Changing an antibody one trial at a time against an HTH hxlR-type protein

The target is an HTH hxlR-type domain-containing protein from a Thermoprotei archaeon.

Target sequence: MKREFWRALRVAEPFTASYIYEILLEISKGPKRFVDLKEACPNEKTRSKRLKELLRKQLIKAVVLEDPFNRPRIFYVLTEKGDRVLSALRKLREVCVEKG

Starting antibody Fv, numbered sequentially along each chain: VH: EVQLQESGPSLVKPSQTLSLTCSVTGDPVSSSRWSWIRKFPGNKLEYMGYITPDDLTNYHPSLKSRISITRDTSKNQHYLQLSSVTTEDTATYYCANFRSNYWGEGTLVTVSA VL: DIVLTQSPATLSVTPGDSVSLSCRASQSVGPALHWYQQKSHESPRLLIKYVSVLESGIPSRFSGSGSGTDFTLSINSVETEDFGMYFCQQDLNHKYTFGGGTKLEIK

Structure prediction before any mutation:
Amino acid sequence: MKREFWRALRVAEPFTASYIYEILLEISKGPKRFVDLKEACPNEKTRSKRLKELLRKQLIKAVVLEDPFNRPRIFYVLTEKGDRVLSALRKLREVCVEKG
Amino acid sequence: EVQLQESGPSLVKPSQTLSLTCSVTGDPVSSSRWSWIRKFPGNKLEYMGYITPDDLTNYHPSLKSRISITRDTSKNQHYLQLSSVTTEDTATYYCANFRSNYWGEGTLVTVSA
Amino acid sequence: DIVLTQSPATLSVTPGDSVSLSCRASQSVGPALHWYQQKSHESPRLLIKYVSVLESGIPSRFSGSGSGTDFTLSINSVETEDFGMYFCQQDLNHKYTFGGGTKLEIK
Repeated sequence: MKREFWRALRVAEPFTASYIYEILLEISKGPKRFVDLKEACPNEKTRSKRLKELLRKQLIKAVVLEDPFNRPRIFYVLTEKGDRVLSALRKLREVCVEKG
Repeated sequence: EVQLQESGPSLVKPSQTLSLTCSVTGDPVSSSRWSWIRKFPGNKLEYMGYITPDDLTNYHPSLKSRISITRDTSKNQHYLQLSSVTTEDTATYYCANFRSNYWGEGTLVTVSA
Repeated sequence: DIVLTQSPATLSVTPGDSVSLSCRASQSVGPALHWYQQKSHESPRLLIKYVSVLESGIPSRFSGSGSGTDFTLSINSVETEDFGMYFCQQDLNHKYTFGGGTKLEIK
């Protein structure tokens, strides 16, 4: 289902690339670290690539939280554009998997 | 620029349903999440809930049995309904967008016999 | 429920003073902590999002810091327009709560 959906909509890349919807959905729930996105995108190389694409397209933003005891932690947050894209992808996904 | 304006009755009797409208200009109501927040006497704020661009809702647990947030995209409005009100629901009610960087002016609703 | 405790409840200062307002969470909220200002007869205004990111149009004399459960809003050289209420707010996992507020008032 997910792969067929994304393959059919390849013309809308990068918004329809594999795992983009799942990553955006998780980030919409609140700030996420790289490791917090494992269930949305298990392969770390792919996850890193998708996050870089999302950052470049300004669908997410990185927030650096300083930690006085450890190195700074990076969290990803959803932008206004990212929220609108997520909503459009959700609606498109519903239509594409709908049984008529 | 996004602008929000609350409207509705300023006085509601106990046990009735409080109904408020948030009118949105400058952005489609379907393009963002929209929230309701209230401020009680004594300056305490409570986040009541929100509705998403795809009509999903999320409500404060203490209000879940009494609250409904809906929208009408043709009027570019979203709505708050709070049933079975008591005097403890007296508050100033605000609507706001997802990022909470745009707020309505607020409307005071008094619940009194 | 995550409780946000703000202190002090009231802070009396003279314009030009630098101040810090505290917000403590009952559980770690990570970067999901935000600050609002509300002046008399106005709606709340977002100042700082995600602990330390200044909202557009907010003067640079405002700054935020903290992590985990302890967060601070700092105002460098308070101006007369800064007096009013300040609230912290968390939104971790779509569970939104506000602190009780700190009133910043003229001495």

Every structure here, and every verdict on whether a change helps binding, is computed rather than measured.

What happens when heavy-chain arginine 33, in CDR-H1, changes to glutamine? The variant ranks worse than the starting design, which serves as the template. Arg33 forms a salt bridge with the target's Asp83, and with glutamine the antibody has no reliable modelled position. Glutamine can make hydrogen bonds but carries no charge, so the ionic pairing probably matters.

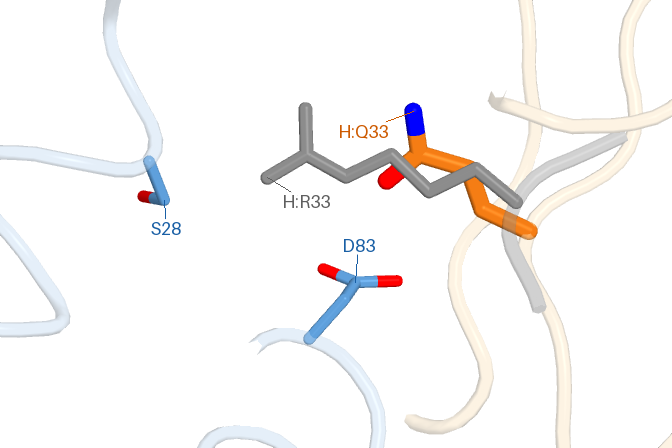
Heavy-chain arginine 33 (old, gray) to glutamine (new, orange), overlaid on the template's pose, with target Ser28 and Asp83 in blue. In every panel, a dashed line is a polar contact in that particular model; the text follows the consensus of the predictions, so the two can differ.

How does changing light-chain histidine 94 to glycine, in CDR-L3, compare? It ranks about the same, and the template stays. His94 rests against the target's Lys29, whereas glycine makes a backbone-to-backbone hydrogen bond with that residue. A main-chain contact can apparently stand in for the ring.

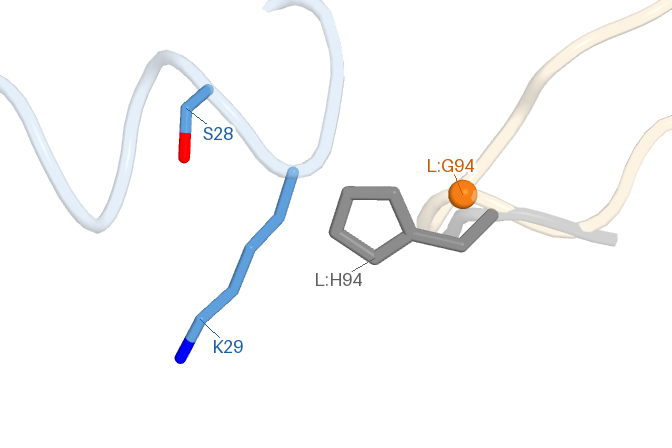
Light-chain histidine 94 to glycine, with target Ser28 and Lys29.

What about light-chain alanine 32 to proline, in CDR-L1? The predicted effect is negative. Ala32 sits against the target's Pro31, and the variant cannot be placed with confidence. Proline restricts the backbone and removes its amide hydrogen, which may distort the loop.

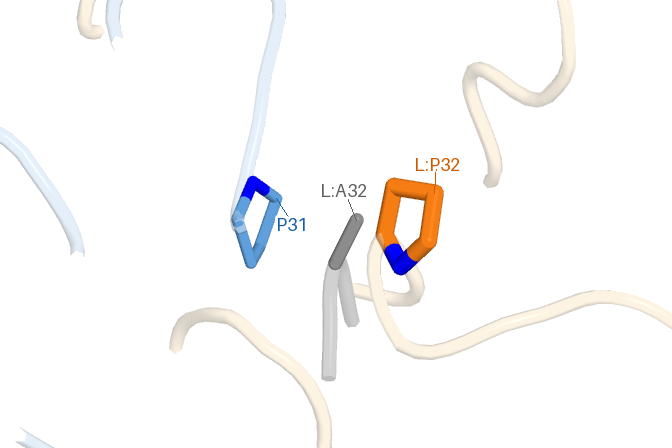
Light-chain alanine 32 to proline, with target Pro31.

What comes of changing heavy-chain serine 32 to asparagine, in CDR-H1? This ranks worse. Ser32 only grazes the target's Asp83, and no dependable complex emerges with asparagine. The larger side chain might crowd the site, but so faint a contact does little to explain the result.

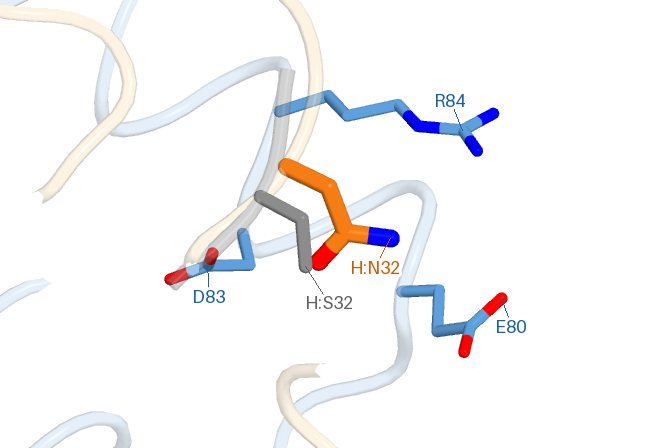
Heavy-chain serine 32 to asparagine, with target Glu80, Asp83 and Arg84.

How does the design fare with heavy-chain leucine 56 to threonine (CDR-H2), heavy-chain phenylalanine 98 to asparagine (CDR-H3) and light-chain histidine 94 to tyrosine? Together they rank worse. In the template, these positions lie against the target's Arg90, Asp83 and Lys29, respectively, while the variant's placement is uncertain. Both heavy-chain changes give up hydrophobic surface, but no single change can be blamed.

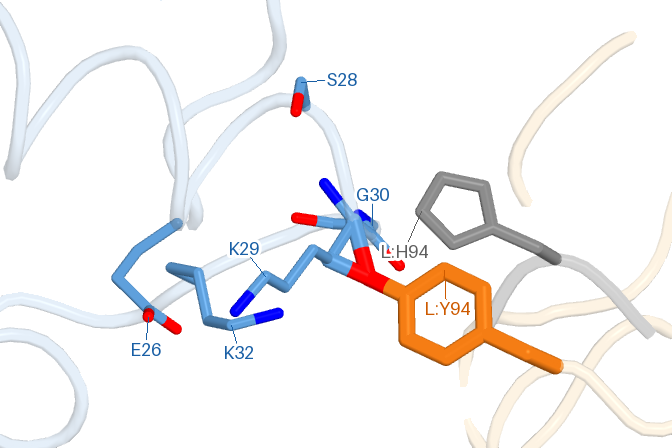
Light-chain histidine 94 to tyrosine, with target residues including Ser28 and Lys29.

What if heavy-chain serine 31 changes to asparagine, heavy-chain arginine 33 to serine and light-chain proline 31 to glutamate, all in the CDR1 loops? The predicted effect is negative. The template has Ser31 against the target's Arg84, Arg33 paired with Asp83, and light-chain Pro31 against the target's Pro31, Leu65 and Phe75. The variant finds no convincing position. Losing the salt bridge could be enough, though putting a charge on that hydrophobic patch may also cost something.

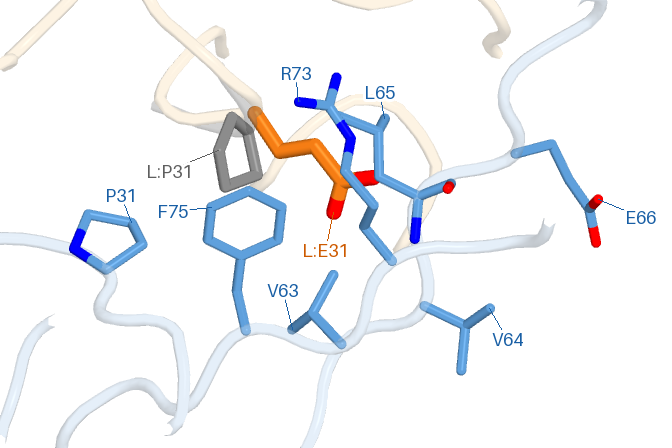
Light-chain proline 31 to glutamate, overlaid on the template's pose, with target residues including Pro31, Leu65, Glu66 and Phe75.

And light-chain proline 31 to arginine, on its own? That ranks worse, so the starting design remains the template. Proline's compact ring fits against the target's Pro31, Leu65 and Phe75, and with arginine the modelled complex is unreliable. A long, charged side chain seems a poor match for this nonpolar surface.

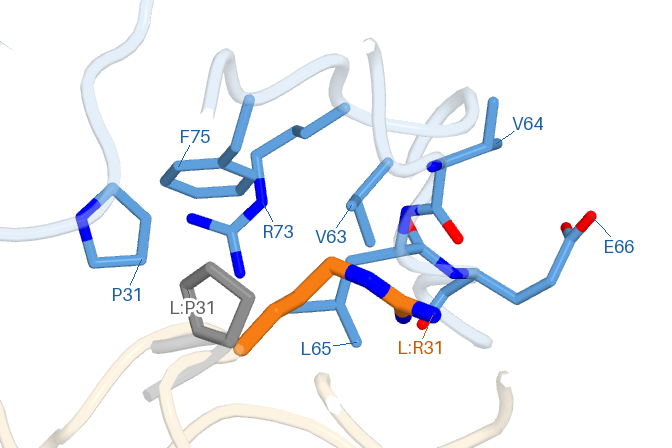
Light-chain proline 31 to arginine, overlaid on the template's pose, with target residues including Pro31, Leu65, Glu66 and Phe75.

What does heavy-chain arginine 99 to phenylalanine do in CDR-H3? It ranks far better and becomes the template. Arg99 leans on the target's Glu80 without forming a salt bridge. Phe99 lies against both Glu80 and Asp83, although heavy-chain Ser31 loses its contact with Arg84. Acidic residues also have nonpolar carbons, and a flat ring probably covers those on this helix better than a flexible arginine does.

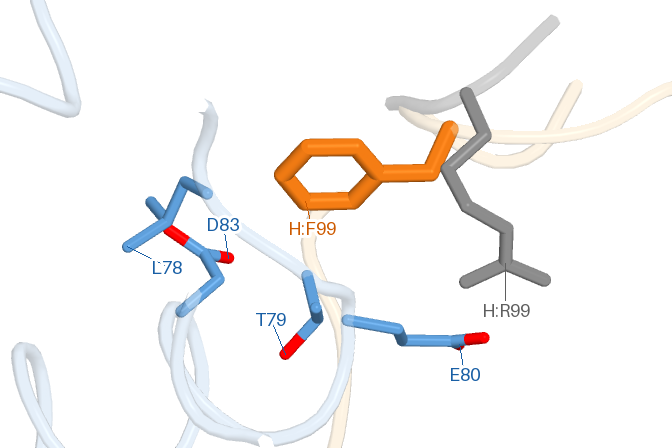
Heavy-chain arginine 99 to phenylalanine, with target Leu78, Thr79, Glu80 and Asp83.

Where does heavy-chain threonine 52 to valine, in CDR-H2, leave the design? It ranks worse than the template. Thr52 brushes the target's Ser87 and Arg90, and valine brushes only Arg90. The two side chains have similar shapes, so the missing hydroxyl may matter in these polar surroundings, though the contacts are too light to say.

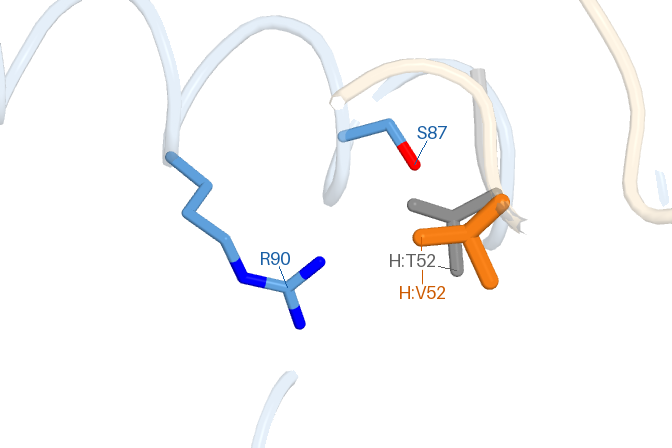
Heavy-chain threonine 52 to valine, with target Ser87 and Arg90.

What follows from changing light-chain proline 31 to histidine? The predicted effect is positive, and this variant takes over as the template. His31 keeps the contacts with the target's Pro31, Leu65 and Phe75 and adds a hydrogen bond to the backbone of Glu66. Light-chain Tyr50 shifts from the target's Val63 to Leu65, and light-chain His94 gains a hydrogen bond to Ser28. Unlike arginine or glutamate, histidine offers a compact, mostly uncharged ring, which plausibly suits a hydrophobic patch with a polar edge.

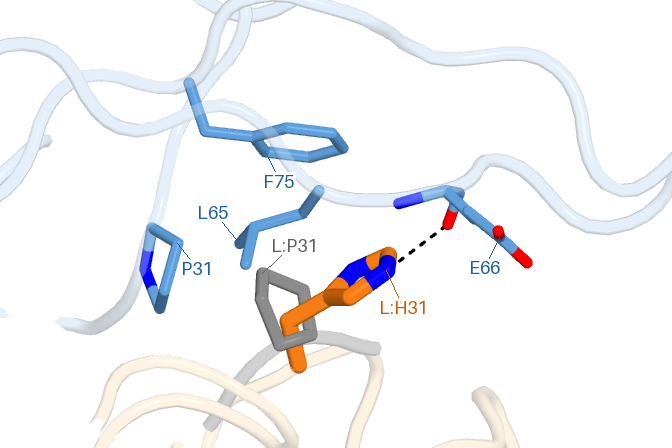
Light-chain proline 31 to histidine, with target Pro31, Leu65, Glu66 and Phe75.

What is the combined effect of heavy-chain proline 53 to alanine (CDR-H2), heavy-chain phenylalanine 99 to asparagine and light-chain histidine 94 to tyrosine? The ranking is essentially unchanged, and the template stays. Position 53 just reaches the target's Ser87 either way. Phe99 covers Thr79 and Glu80 in this template, while asparagine only skims Glu80. However, Tyr94 keeps the hydrogen bond and packing with Ser28 and adds Lys29, and heavy-chain Phe98 now meets Glu80. Gains may be offsetting losses, so the ring at 99 is not indispensable in every setting.

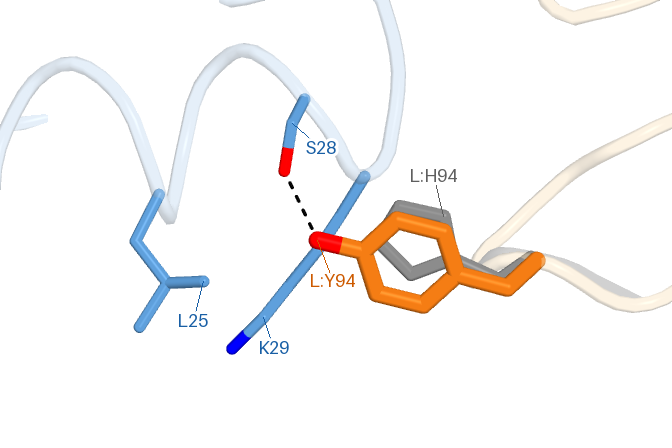
Light-chain histidine 94 to tyrosine, with target Leu25, Ser28 and Lys29.

How about heavy-chain threonine 52 to serine, heavy-chain phenylalanine 98 to leucine and light-chain serine 52 to arginine (CDR-L2)? This set ranks better, and all of it passes into the template. Heavy-chain position 52 gives up its faint contact with the target's Ser87, and position 98 leaves Asp83, so neither touches the target consistently. Light-chain Ser52 only grazes Val64 and Leu65, whereas arginine's long side chain settles against Leu65. Heavy-chain Pro53 gains contact with the target's Arg84, while heavy-chain Asp54 loses Lys91. Added packing may explain the gain, but the credit belongs to the set.

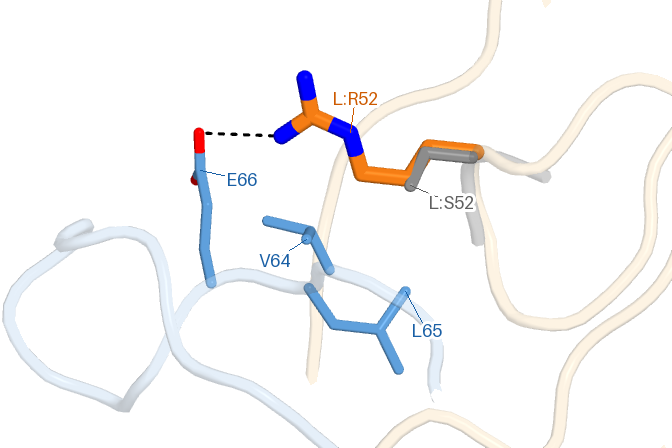
Light-chain serine 52 to arginine, with target Val64, Leu65 and Glu66.

What happens with heavy-chain aspartate 55 to glycine, in CDR-H2? The predicted effect is neutral, and the template is kept. Neither residue makes lasting contact with the target, which probably explains why the charge can be spared.

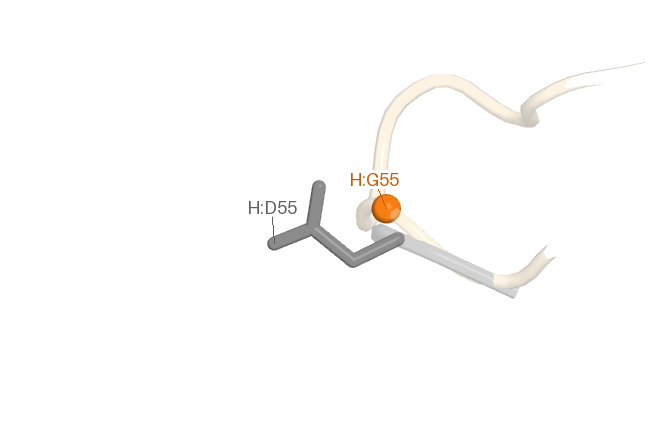
Heavy-chain aspartate 55 to glycine, with no target residue close enough to draw.

What about combining heavy-chain serine 32 to aspartate, heavy-chain aspartate 54 to serine (CDR-H2) and light-chain histidine 94 to glutamine? The combination ranks far worse. In this template, Ser32 hydrogen-bonds to the target's Glu80. Aspartate gains a salt bridge with Arg84 but presses its negative charge against Glu80. Position 54 trades its Arg90 salt bridge and Ser87 contact for packing against Lys91. Gln94 stays against Ser28 but loses the hydrogen bond to its backbone, and heavy-chain Pro53 leaves Arg84. Repulsion and lost bonds probably outweigh the new salt bridge, though their shares cannot be separated.

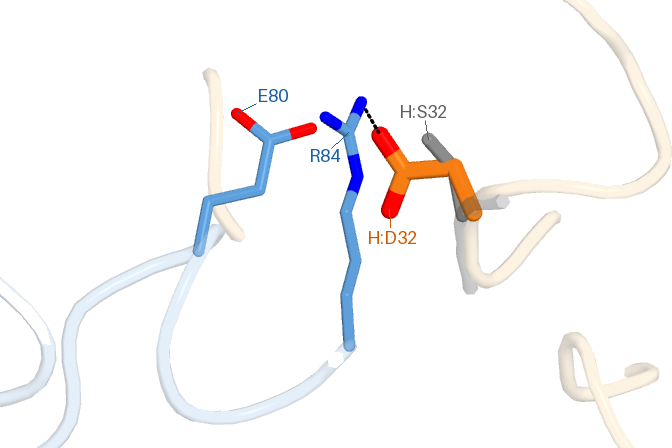
Heavy-chain serine 32 to aspartate, with target Glu80 and Arg84.

How does heavy-chain phenylalanine 99 to glycine turn out? The predicted effect is strongly negative. The ring now spans the target's Leu78, Thr79, Glu80 and Asp83, where a strand leads into a helix, and the glycine variant has no trustworthy placement. Removing the whole side chain likely leaves a gap and loosens CDR-H3.

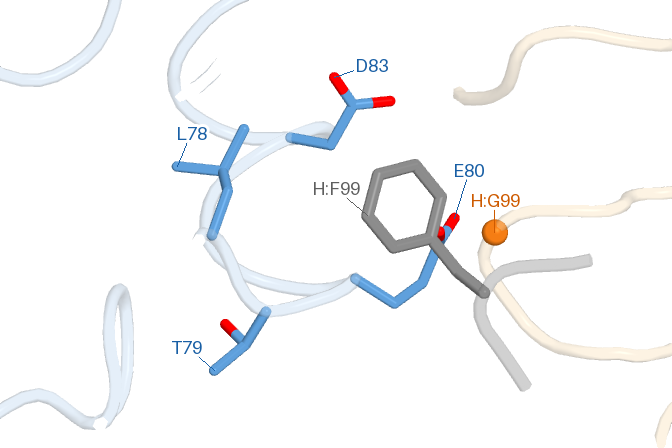
Heavy-chain phenylalanine 99 to glycine, with target Leu78, Thr79, Glu80 and Asp83.

What if heavy-chain proline 53 changes to alanine, heavy-chain phenylalanine 99 to aspartate and light-chain histidine 31 back to proline? This ranks far worse, and its modelled position is uncertain. The changes trim Pro53, which rests on the target's Arg84 and Ser87, replace the ring beside Glu80 and Asp83 with a like charge, and remove the group that bonds to Glu66's backbone. Since the earlier variant with Ala53 held its rank, the other changes are the likelier causes.

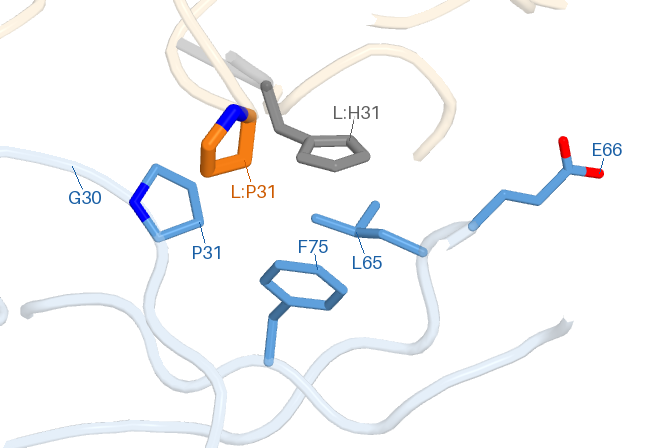
Light-chain histidine 31 to proline, overlaid on the template's pose, with target residues including Pro31, Leu65, Glu66 and Phe75.

What does heavy-chain arginine 33 to leucine do? It ranks far worse than the template. Leucine cannot reproduce the salt bridge with the target's Asp83, and no credible complex results. With both polar and hydrophobic replacements ranking lower, arginine's charge and reach appear to be what counts.

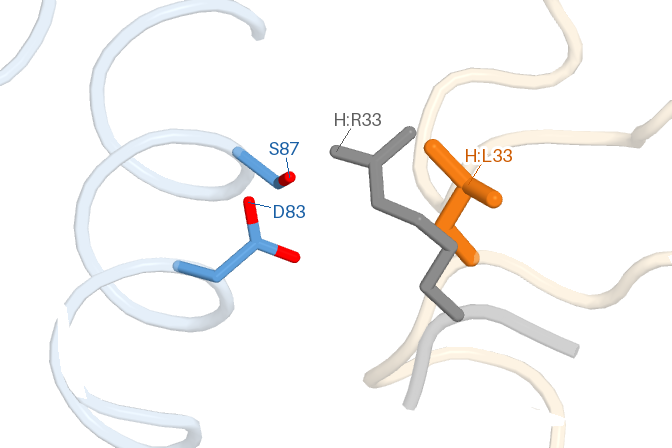
Heavy-chain arginine 33 to leucine, with target Asp83 and Ser87.

And light-chain glycine 30 to serine, in CDR-L1? The ranking holds about level, so the template stays. Neither residue engages the target steadily, and the loop seems to have room for a small side chain.

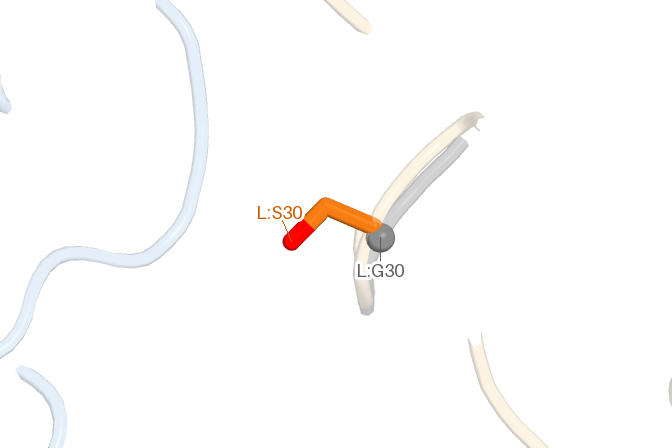
Light-chain glycine 30 to serine, with no target residue close enough to draw.

The best design carries heavy-chain Ser52, Leu98 and Phe99 with light-chain His31 and Arg52. It ranks far better than the start, and its interface is predicted with confidence.

Final sequence: VH: EVQLQESGPSLVKPSQTLSLTCSVTGDPVSSSRWSWIRKFPGNKLEYMGYISPDDLTNYHPSLKSRISITRDTSKNQHYLQLSSVTTEDTATYYCANLFSNYWGEGTLVTVSA VL: DIVLTQSPATLSVTPGDSVSLSCRASQSVGHALHWYQQKSHESPRLLIKYVRVLESGIPSRFSGSGSGTDFTLSINSVETEDFGMYFCQQDLNHKYTFGGGTKLEIK

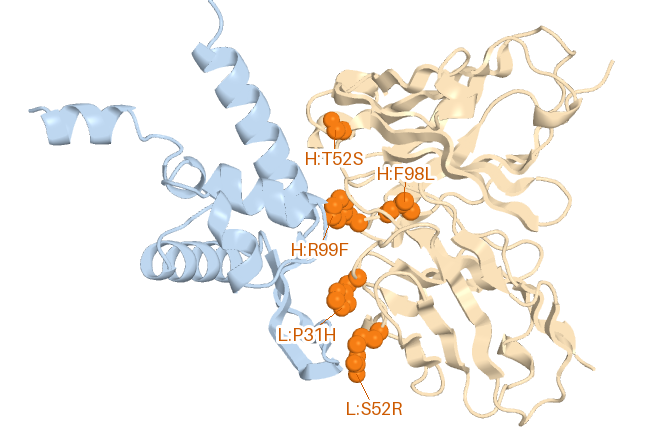
The final complex, with the target pale blue, the antibody pale orange and side chains that differ from the start as orange spheres.

Along the target's helix from Glu80 to Lys91, the predictions favor matched charges and close packing from the heavy chain. Arg33 pairs with Asp83, and Asp54 with Arg90, although Asp54 is never tested alone. An aromatic ring at 99 covers Leu78 through Glu80 as well as Asp83. Small polar residues suit Glu80, which takes hydrogen bonds from heavy-chain Ser32, Asn97 and Ser100.

On the hydrophobic patch formed by the target's Pro31, Val63, Leu65, Phe75 and Val77, the predictions favor light-chain packing from His31, Tyr50, Arg52 and Val53. Position 31 does best with a ring that can also bond to the backbone of Glu66. Light-chain Asn93 and His94 hold the backbone of the target's Lys29 and Ser28, with some freedom of side chain at 94.

The predictions argue against removing heavy-chain Arg33, stripping heavy-chain 99 to glycine, enlarging heavy-chain Ser32 or putting valine at heavy-chain 52. In the light chain, they disfavor a long, charged residue at 31 and proline at 32. Combined changes also suggest keeping new acidic side chains away from the target's Glu80 and Asp83.